Scientist: A methionine lies on a strand of our target, a bacterial DUF4864 domain-containing protein, with arginines around the site. How does this minibinder approach it?

Target: MPTSSDSLPAPSPDWSPEDVVRLQVDALGDNDAPHADAGIEAAFRFASPANKRATGPLERFRLLFETEAYGPMLDHDGARYSAVQQTDTQARMGVMLSTESGSVGYVFRLSKQTQAPYQDCWMTDGVRRVPVSSISA

Starting binder: NKIEILKIEENAELKIFIKDGEVVRLEYYEDDKPIATFKKGDSVSDLTRKYSFKGMDKGDLLFALSFYENYVKR

The predicted pose of the binder on its target:
Amino acid sequence: MPTSSDSLPAPSPDWSPEDVVRLQVDALGDNDAPHADAGIEAAFRFASPANKRATGPLERFRLLFETEAYGPMLDHDGARYSAVQQTDTQARMGVMLSTESGSVGYVFRLSKQTQAPYQDCWMTDGVRRVPVSSISA
Amino acid sequence: NKIEILKIEENAELKIFIKDGEVVRLEYYEDDKPIATFKKGDSVSDLTRKYSFKGMDKGDLLFALSFYENYVKR
């Protein structure tokens, strides 16, 4: 039987930086499918080796999502994306999430890996929350 | 109607103007000064050329333009 982790997206040279961001955000939006914290696990899989060293292991990475900064990504109500801004090796992409408490913004930074085991894979170097406010008429 | 204001960096803000559920204009600011306006119907290539020629090679300006590229109906 394949484990539930076999159904999760994983780094591949075939994913564009846009694909990497969308896959993570979608997974976090349905965080407990197919298993508890599967979305967080998917996001960690796409974390670059440098990011994993700073934020890992997975047990520690999970704690980020208990904070105000990253908690809103879990089980969000939908996402809108910027186009990707990229060079051959670096990428940035903006994400606006709909949540019960309003819009929340994030900026993903990614790099294309140059060494095994992730050569030519785009992976997440960091995610920064962007303050968002709204003025209604 | 509403205006969503994103602080994409400490000194850079993007205002997204929404009318009847549709994004009609974005305004980009640095240090509270208006730098660029992107309105519905503008060509992305024309905007890139216009603002690149002002000597403003700003990653944040290009990043702001990326929101216009995907948020404004074409």
């Amino acid at each position: 039987m394949p484990t539930s982790s076999d159904s999760l997206p994983a780094p591949s040279p075939d994913w564009s930086p846009e694909d990497v961001v969308r896959l993570q955000v979608d997974a976090l939006g349905d965080n407990d499918a197919p298993h508890a914290d599967a979305g967080i696990e998917a996001a960690f899989r796409f974390a670059s080796p440098a990011n994993k060293r700073a934020t890992g292991p997975l047990e520690r990475f999970r704690l980020l999502f208990e904070t105000e900064a990253y908690g809103p990504m879990l089980d969000h109500d939908g996402a809108r994306y910027s186009a990707v801004q990229q060079t051959d090796t670096q990428a940035r992409m903006g994400v606006m999430l709909s949540t019960e408490s309003g819009s929340v913004g994030y900026v993903f930074r990614l790099s294309k890996q140059t060494q095994a085991p992730y050569q030519d894979c785009w992976m997440t170097d960091g995610v920064r929350r962007v303050p968002v406010s709204s003025i209604s008429a | 109607n509403k205006i969503e204001i994103l602080k994409i960096e400490e000194n850079a803000e993007l205002k997204i103007f929404i009318k009847d559920g549709e994004v009609v204009r974005l305004e980009y600011y640095e240090d509270d000064k208006p730098i660029a306006t992107f309105k519905k119907g503008d060509s992305v290539s024309d905007l890139t050329r216009k603002y690149s020629f002002k000597g403003m090679d700003k990653g944040d300006l290009l990043f702001a333009l990326s929101f216009y590229e995907n948020y404004v109906k074409r």

Colleague: The binder's Leu6 rests against that methionine, the target's Met96. Its first strand pairs with the target's backbone between Pro131 and Ala137, and its second helix covers the surface around Ser82 and Arg92. Residues we discuss from 80 upward are the target's, and lower ones the binder's. All the complexes are models, so every binding outcome is a prediction.

Scientist: What does phenylalanine 67 to leucine do, in that helix?

Colleague: It is predicted to impair binding. Phe67 lies against the target's Ser82 and Gly94, while the variant finds no reliable pose. A flat ring may cover the surface left open by glycine better than a branched chain.

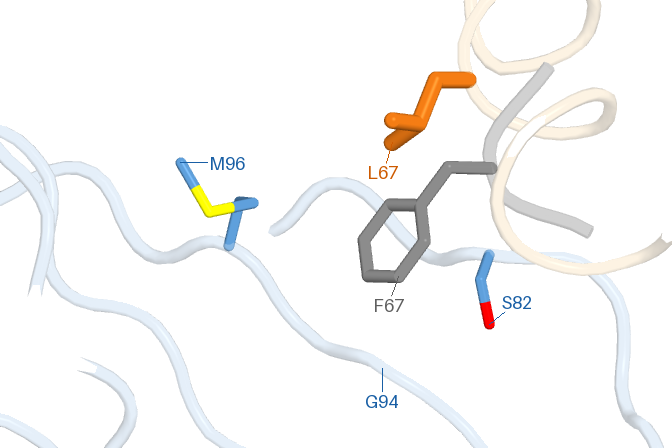
Phenylalanine 67 to leucine, overlaid on the earlier pose near Ser82, Gly94 and Met96, with the old side chain gray, the new orange and target residues blue. Each close-up shows one of several predicted models, with close polar atoms joined by dashes; a bond that most other predictions lack is treated as absent in the text.

Scientist: And leucine 62 to methionine with glutamate 69 to glutamine, in the same helix?

Colleague: Predicted binding is essentially unchanged. The originals only graze Gln85 and Ala83, respectively, and neither replacement keeps a steady contact, so little seems at stake.

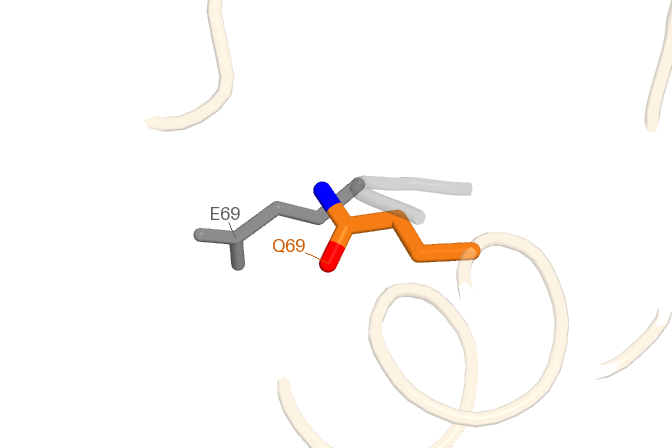
Glutamate 69 to glutamine, with no target residue near enough to draw.

Scientist: Tyrosine 71 to histidine, near the binder's end?

Colleague: That is expected to hurt. Tyr71 leans on the target's Arg80, and with histidine the docking becomes uncertain. The smaller, more polar ring may be a poorer partner for arginine.

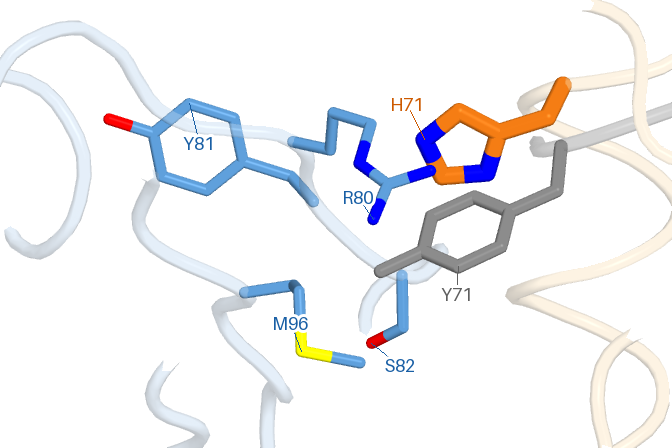
Tyrosine 71 to histidine beside Arg80, Tyr81, Ser82 and Met96.

Scientist: What about lysine 7 to tyrosine, in the first strand?

Colleague: Predicted binding is reduced. Lys7 touches Pro131 and shares a backbone hydrogen bond with it. The variant has no dependable pose, perhaps because the ring is too bulky there.

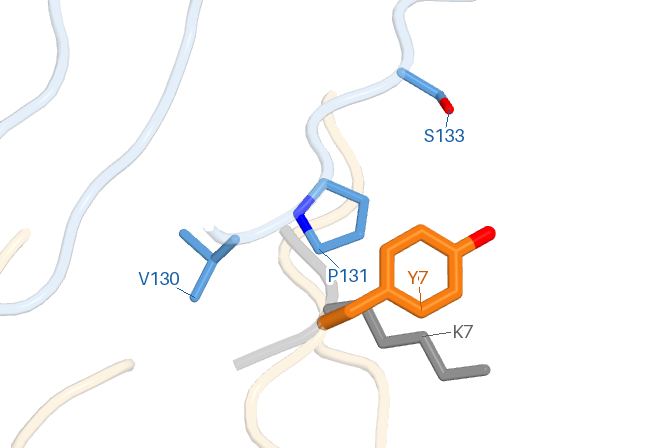
Lysine 7 to tyrosine near Val130, Pro131 and Ser133.

Scientist: Suppose we take lysine 7 to valine, with glutamate 69 to lysine?

Colleague: Predicted binding stays about level. Valine suits strands and keeps both interactions with Pro131, so Lys7's charge appears dispensable. Lys69 merely brushes the target. We still carry the starting design forward.

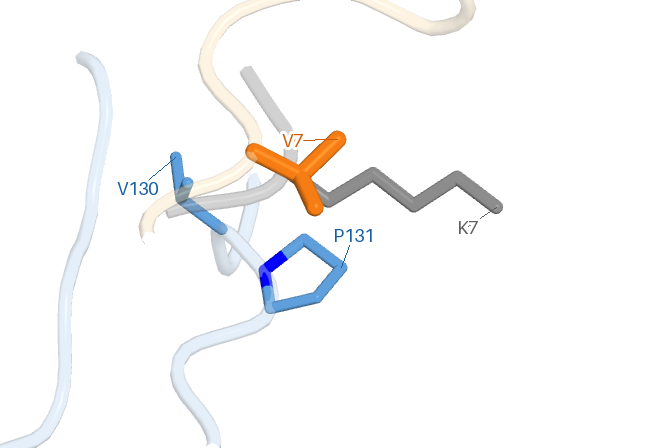
Lysine 7 to valine beside Val130 and Pro131.

Scientist: Glycine 59 to arginine and tyrosine 71 to tryptophan, both helical?

Colleague: Together they are predicted to boost binding greatly, and this becomes the current lead. Trp71 keeps the Arg80 contact, reaches Tyr81 and Met96, and hydrogen-bonds to Tyr81's backbone. Position 59 retains its backbone bond to Arg92, loses the one to Gln85, and brings like charges close. The broader ring is a plausible explanation, but neither substitution is isolated.

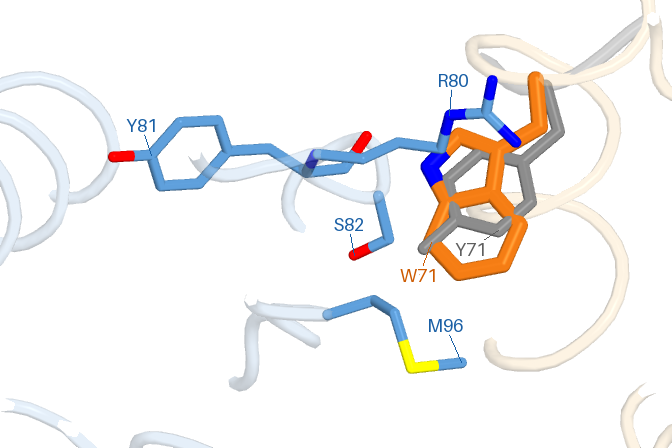
Tyrosine 71 to tryptophan among Arg80, Tyr81, Ser82 and Met96.

Scientist: Next, leucine 6 to isoleucine with serine 66 to aspartate?

Colleague: Predicted binding falls sharply, and no convincing pose emerges. In the current lead, the strand's Leu6 contacts Met96 and Val130, and the helix's Ser66 hydrogen-bonds closely with Ala83. Altered branching or a charge against the target's backbone could be responsible.

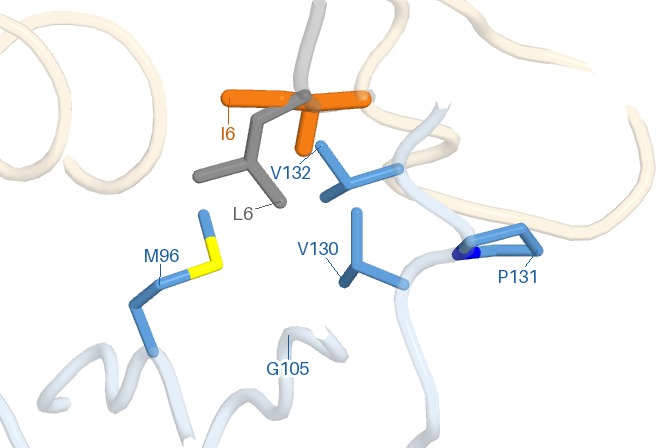
Leucine 6 to isoleucine near Met96, Val130 and Val132.

Scientist: How about combining leucine 62 to methionine and phenylalanine 67 to leucine?

Colleague: That variant is far inferior by the score. Met62 still skims Gln85, and Leu67 still meets Ser82 and Gly94, but Leu6 loses its packing and Arg59 its bond to Arg92. I suspect Leu67, since it is also unfavorable alone.

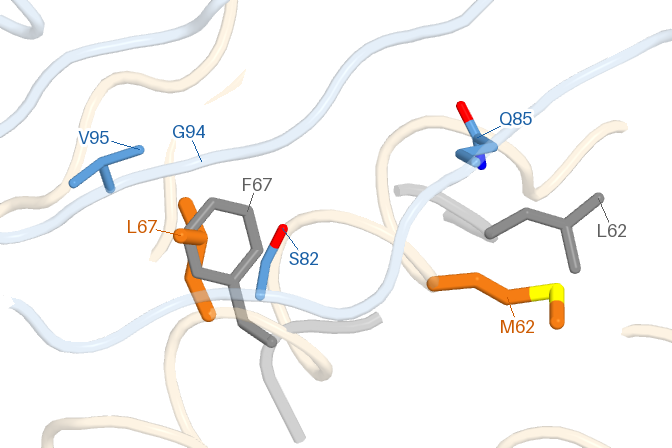
Phenylalanine 67 to leucine and leucine 62 to methionine near Ser82, Gln85 and Gly94.

Scientist: Isoleucine 8 to tryptophan in the strand, with tryptophan 71 to phenylalanine?

Colleague: The pair is predicted to improve binding, so we keep both. Trp8 preserves the backbone bond to Arg128 and adds nonpolar packing on Val107 and Val130. That may offset the losses: Phe71 has no steady contact in this model, and the binder's Glu9 gives up its salt bridges.

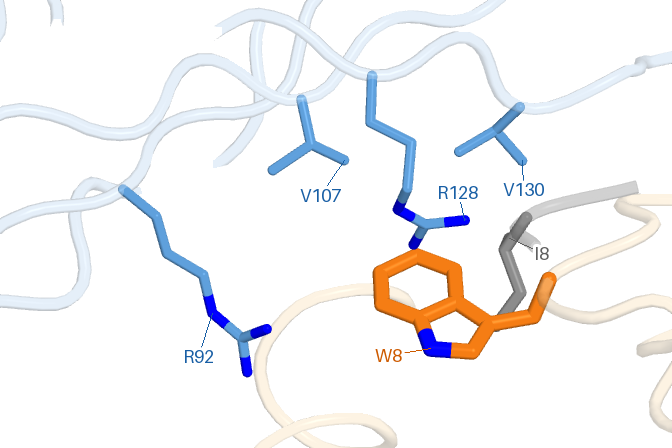
Isoleucine 8 to tryptophan among Arg92, Val107, Arg128 and Val130.

Scientist: And phenylalanine 53 to glutamate, in a binder loop?

Colleague: It is expected to help, and joins the current lead. Neither residue consistently touches the target, so direct contacts don't explain it. Elsewhere, Glu9 regains its salt bridge to Arg128, while Trp8 leaves Val107.

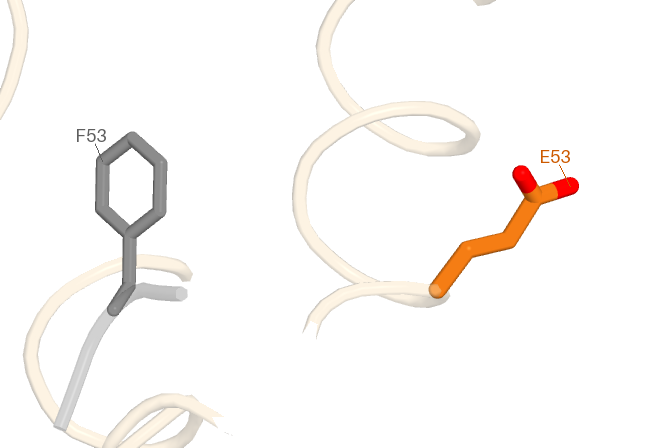
Phenylalanine 53 to glutamate, with no target residue within drawing range.

Scientist: What of glutamate 4 to methionine in the strand, plus phenylalanine 71 to tyrosine?

Colleague: They are predicted to diminish binding severely, leaving no trustworthy pose. In the current lead, Glu4 pairs with Arg80, touches Met96 and hydrogen-bonds to Ser103, while Phe71 now sits against Arg80, Tyr81 and Met96. Methionine cannot replace that carboxylate's polar interactions, though the added hydroxyl may also matter.

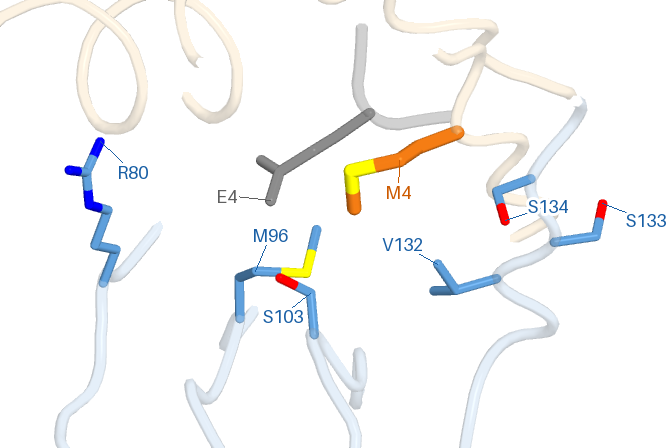
Glutamate 4 to methionine near Arg80, Met96 and Ser103.

Scientist: Isoleucine 3 to glutamate, just before it?

Colleague: Predicted binding is greatly reduced. Ile3 shares a backbone bond with Ile135, whereas Glu3 hovers near Thr87 and Gln90 in a shifted pose. Glutamate favors strands less than isoleucine does, which may loosen the pairing.

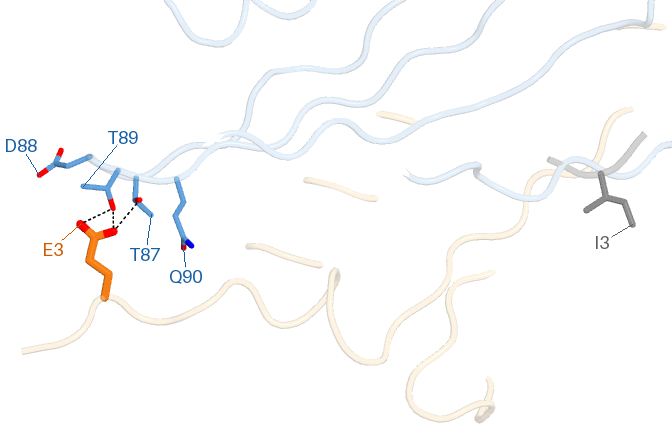
Isoleucine 3 to glutamate, with the old binder overlaid on the new pose near Thr87 and Gln90.

Scientist: Back in the helix, glutamate 69 to leucine with asparagine 70 to glycine?

Colleague: Predicted binding is improved, giving a new current lead. Leu69 rests on Ala83 as glutamate did, but offers it a nonpolar partner. Gly70 forfeits asparagine's hydrogen bonds to the Tyr81 and Ser82 backbone, and Glu4 trades Arg80 for Ser134. The helix may settle more comfortably, though the contacts don't establish why.

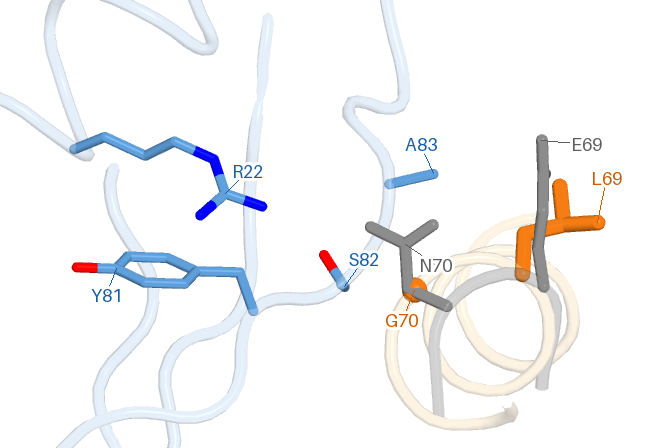
Asparagine 70 to glycine and glutamate 69 to leucine beside Tyr81, Ser82 and Ala83.

Scientist: Isoleucine 18 to glutamine, in the second strand?

Colleague: It makes little predicted difference, so Ile18 stays. Both residues only graze Arg80, suggesting a peripheral position.

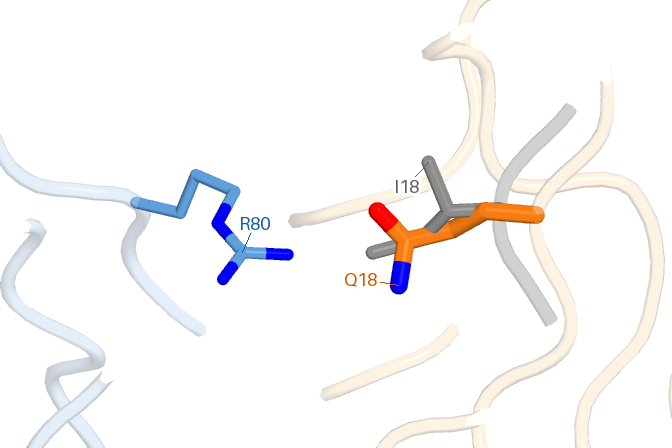
Isoleucine 18 to glutamine near Arg80.

Scientist: Leucine 6 to isoleucine together with phenylalanine 71 to tyrosine?

Colleague: This is expected to hurt. Ile6 keeps Val130 and Val132 and adds Met96, but Tyr71 retains only Arg80 and Tyr81, losing phenylalanine's contacts with Ser82 and Met96. The binder's Ile16 also leaves Met96. The hydroxyl may displace the ring, though the two effects can't be separated.

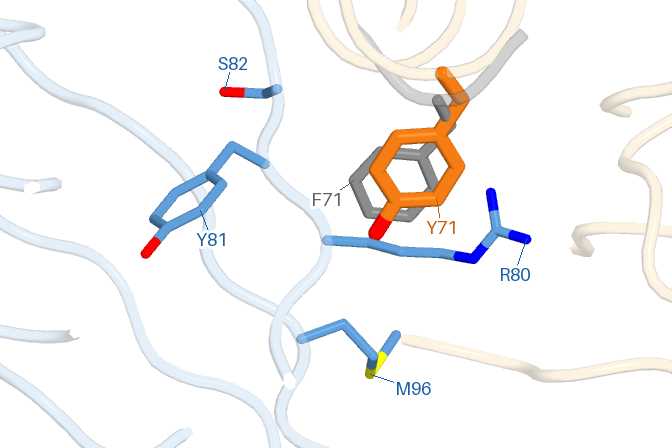
Phenylalanine 71 to tyrosine among Arg80, Tyr81, Ser82 and Met96.

Scientist: And isoleucine 5 to threonine with serine 66 to valine?

Colleague: They are predicted to impair binding badly, with no credible pose. The strand's Ile5 bonds to Ser133's backbone and lies against Ile135, and Ser66 nestles against Ala83. Threonine offers less nonpolar surface, and valine may crowd the helix; either could contribute.

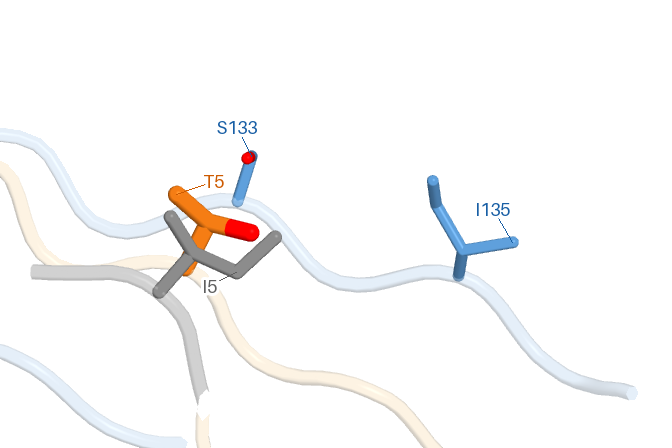
Isoleucine 5 to threonine beside Ser133 and Ile135.

Scientist: Which design comes out best overall?

Colleague: The one carrying Trp8, Glu53, Arg59, Leu69, Gly70 and Phe71. Its predicted binding is far better than the start's, with a confidently modeled interface.

Final binder: NKIEILKWEENAELKIFIKDGEVVRLEYYEDDKPIATFKKGDSVSDLTRKYSEKGMDKRDLLFALSFYLGFVKR

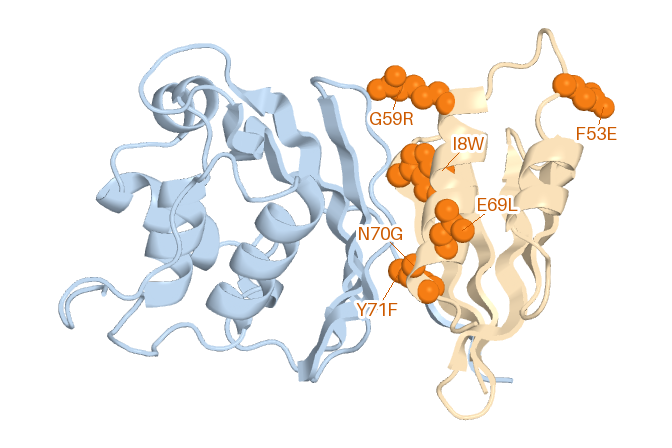
The final complex, with the target pale blue, the binder pale orange and substituted side chains as orange spheres.

Scientist: So what does this target want?

Colleague: The predictions favor a strand paired along the target's Pro131 to Ala137, with Ile3 retained, nonpolar Ile5 and Leu6 against Ile135, Val130 and Val132, and lysine or valine at 7. Glu4 meets target serines, while Glu9 and Asp60 complement Arg128 and Arg92. On the helix, they favor Phe63 across Arg92 and Val107, Phe67 over Gly94, a small Ser66 at Ala83, and phenylalanine or tryptophan at 71 between Arg80 and Met96. Trp8, Arg59, Leu69 and Gly70 have support only in pairs, and Glu53's predicted benefit seems indirect.

Avoid glutamate at 3, tyrosine at 7, leucine at 67 and histidine at 71. Replacing Glu4, Ile5, Leu6 or Ser66, or restoring Tyr71, also looks risky, though that evidence comes only from paired substitutions.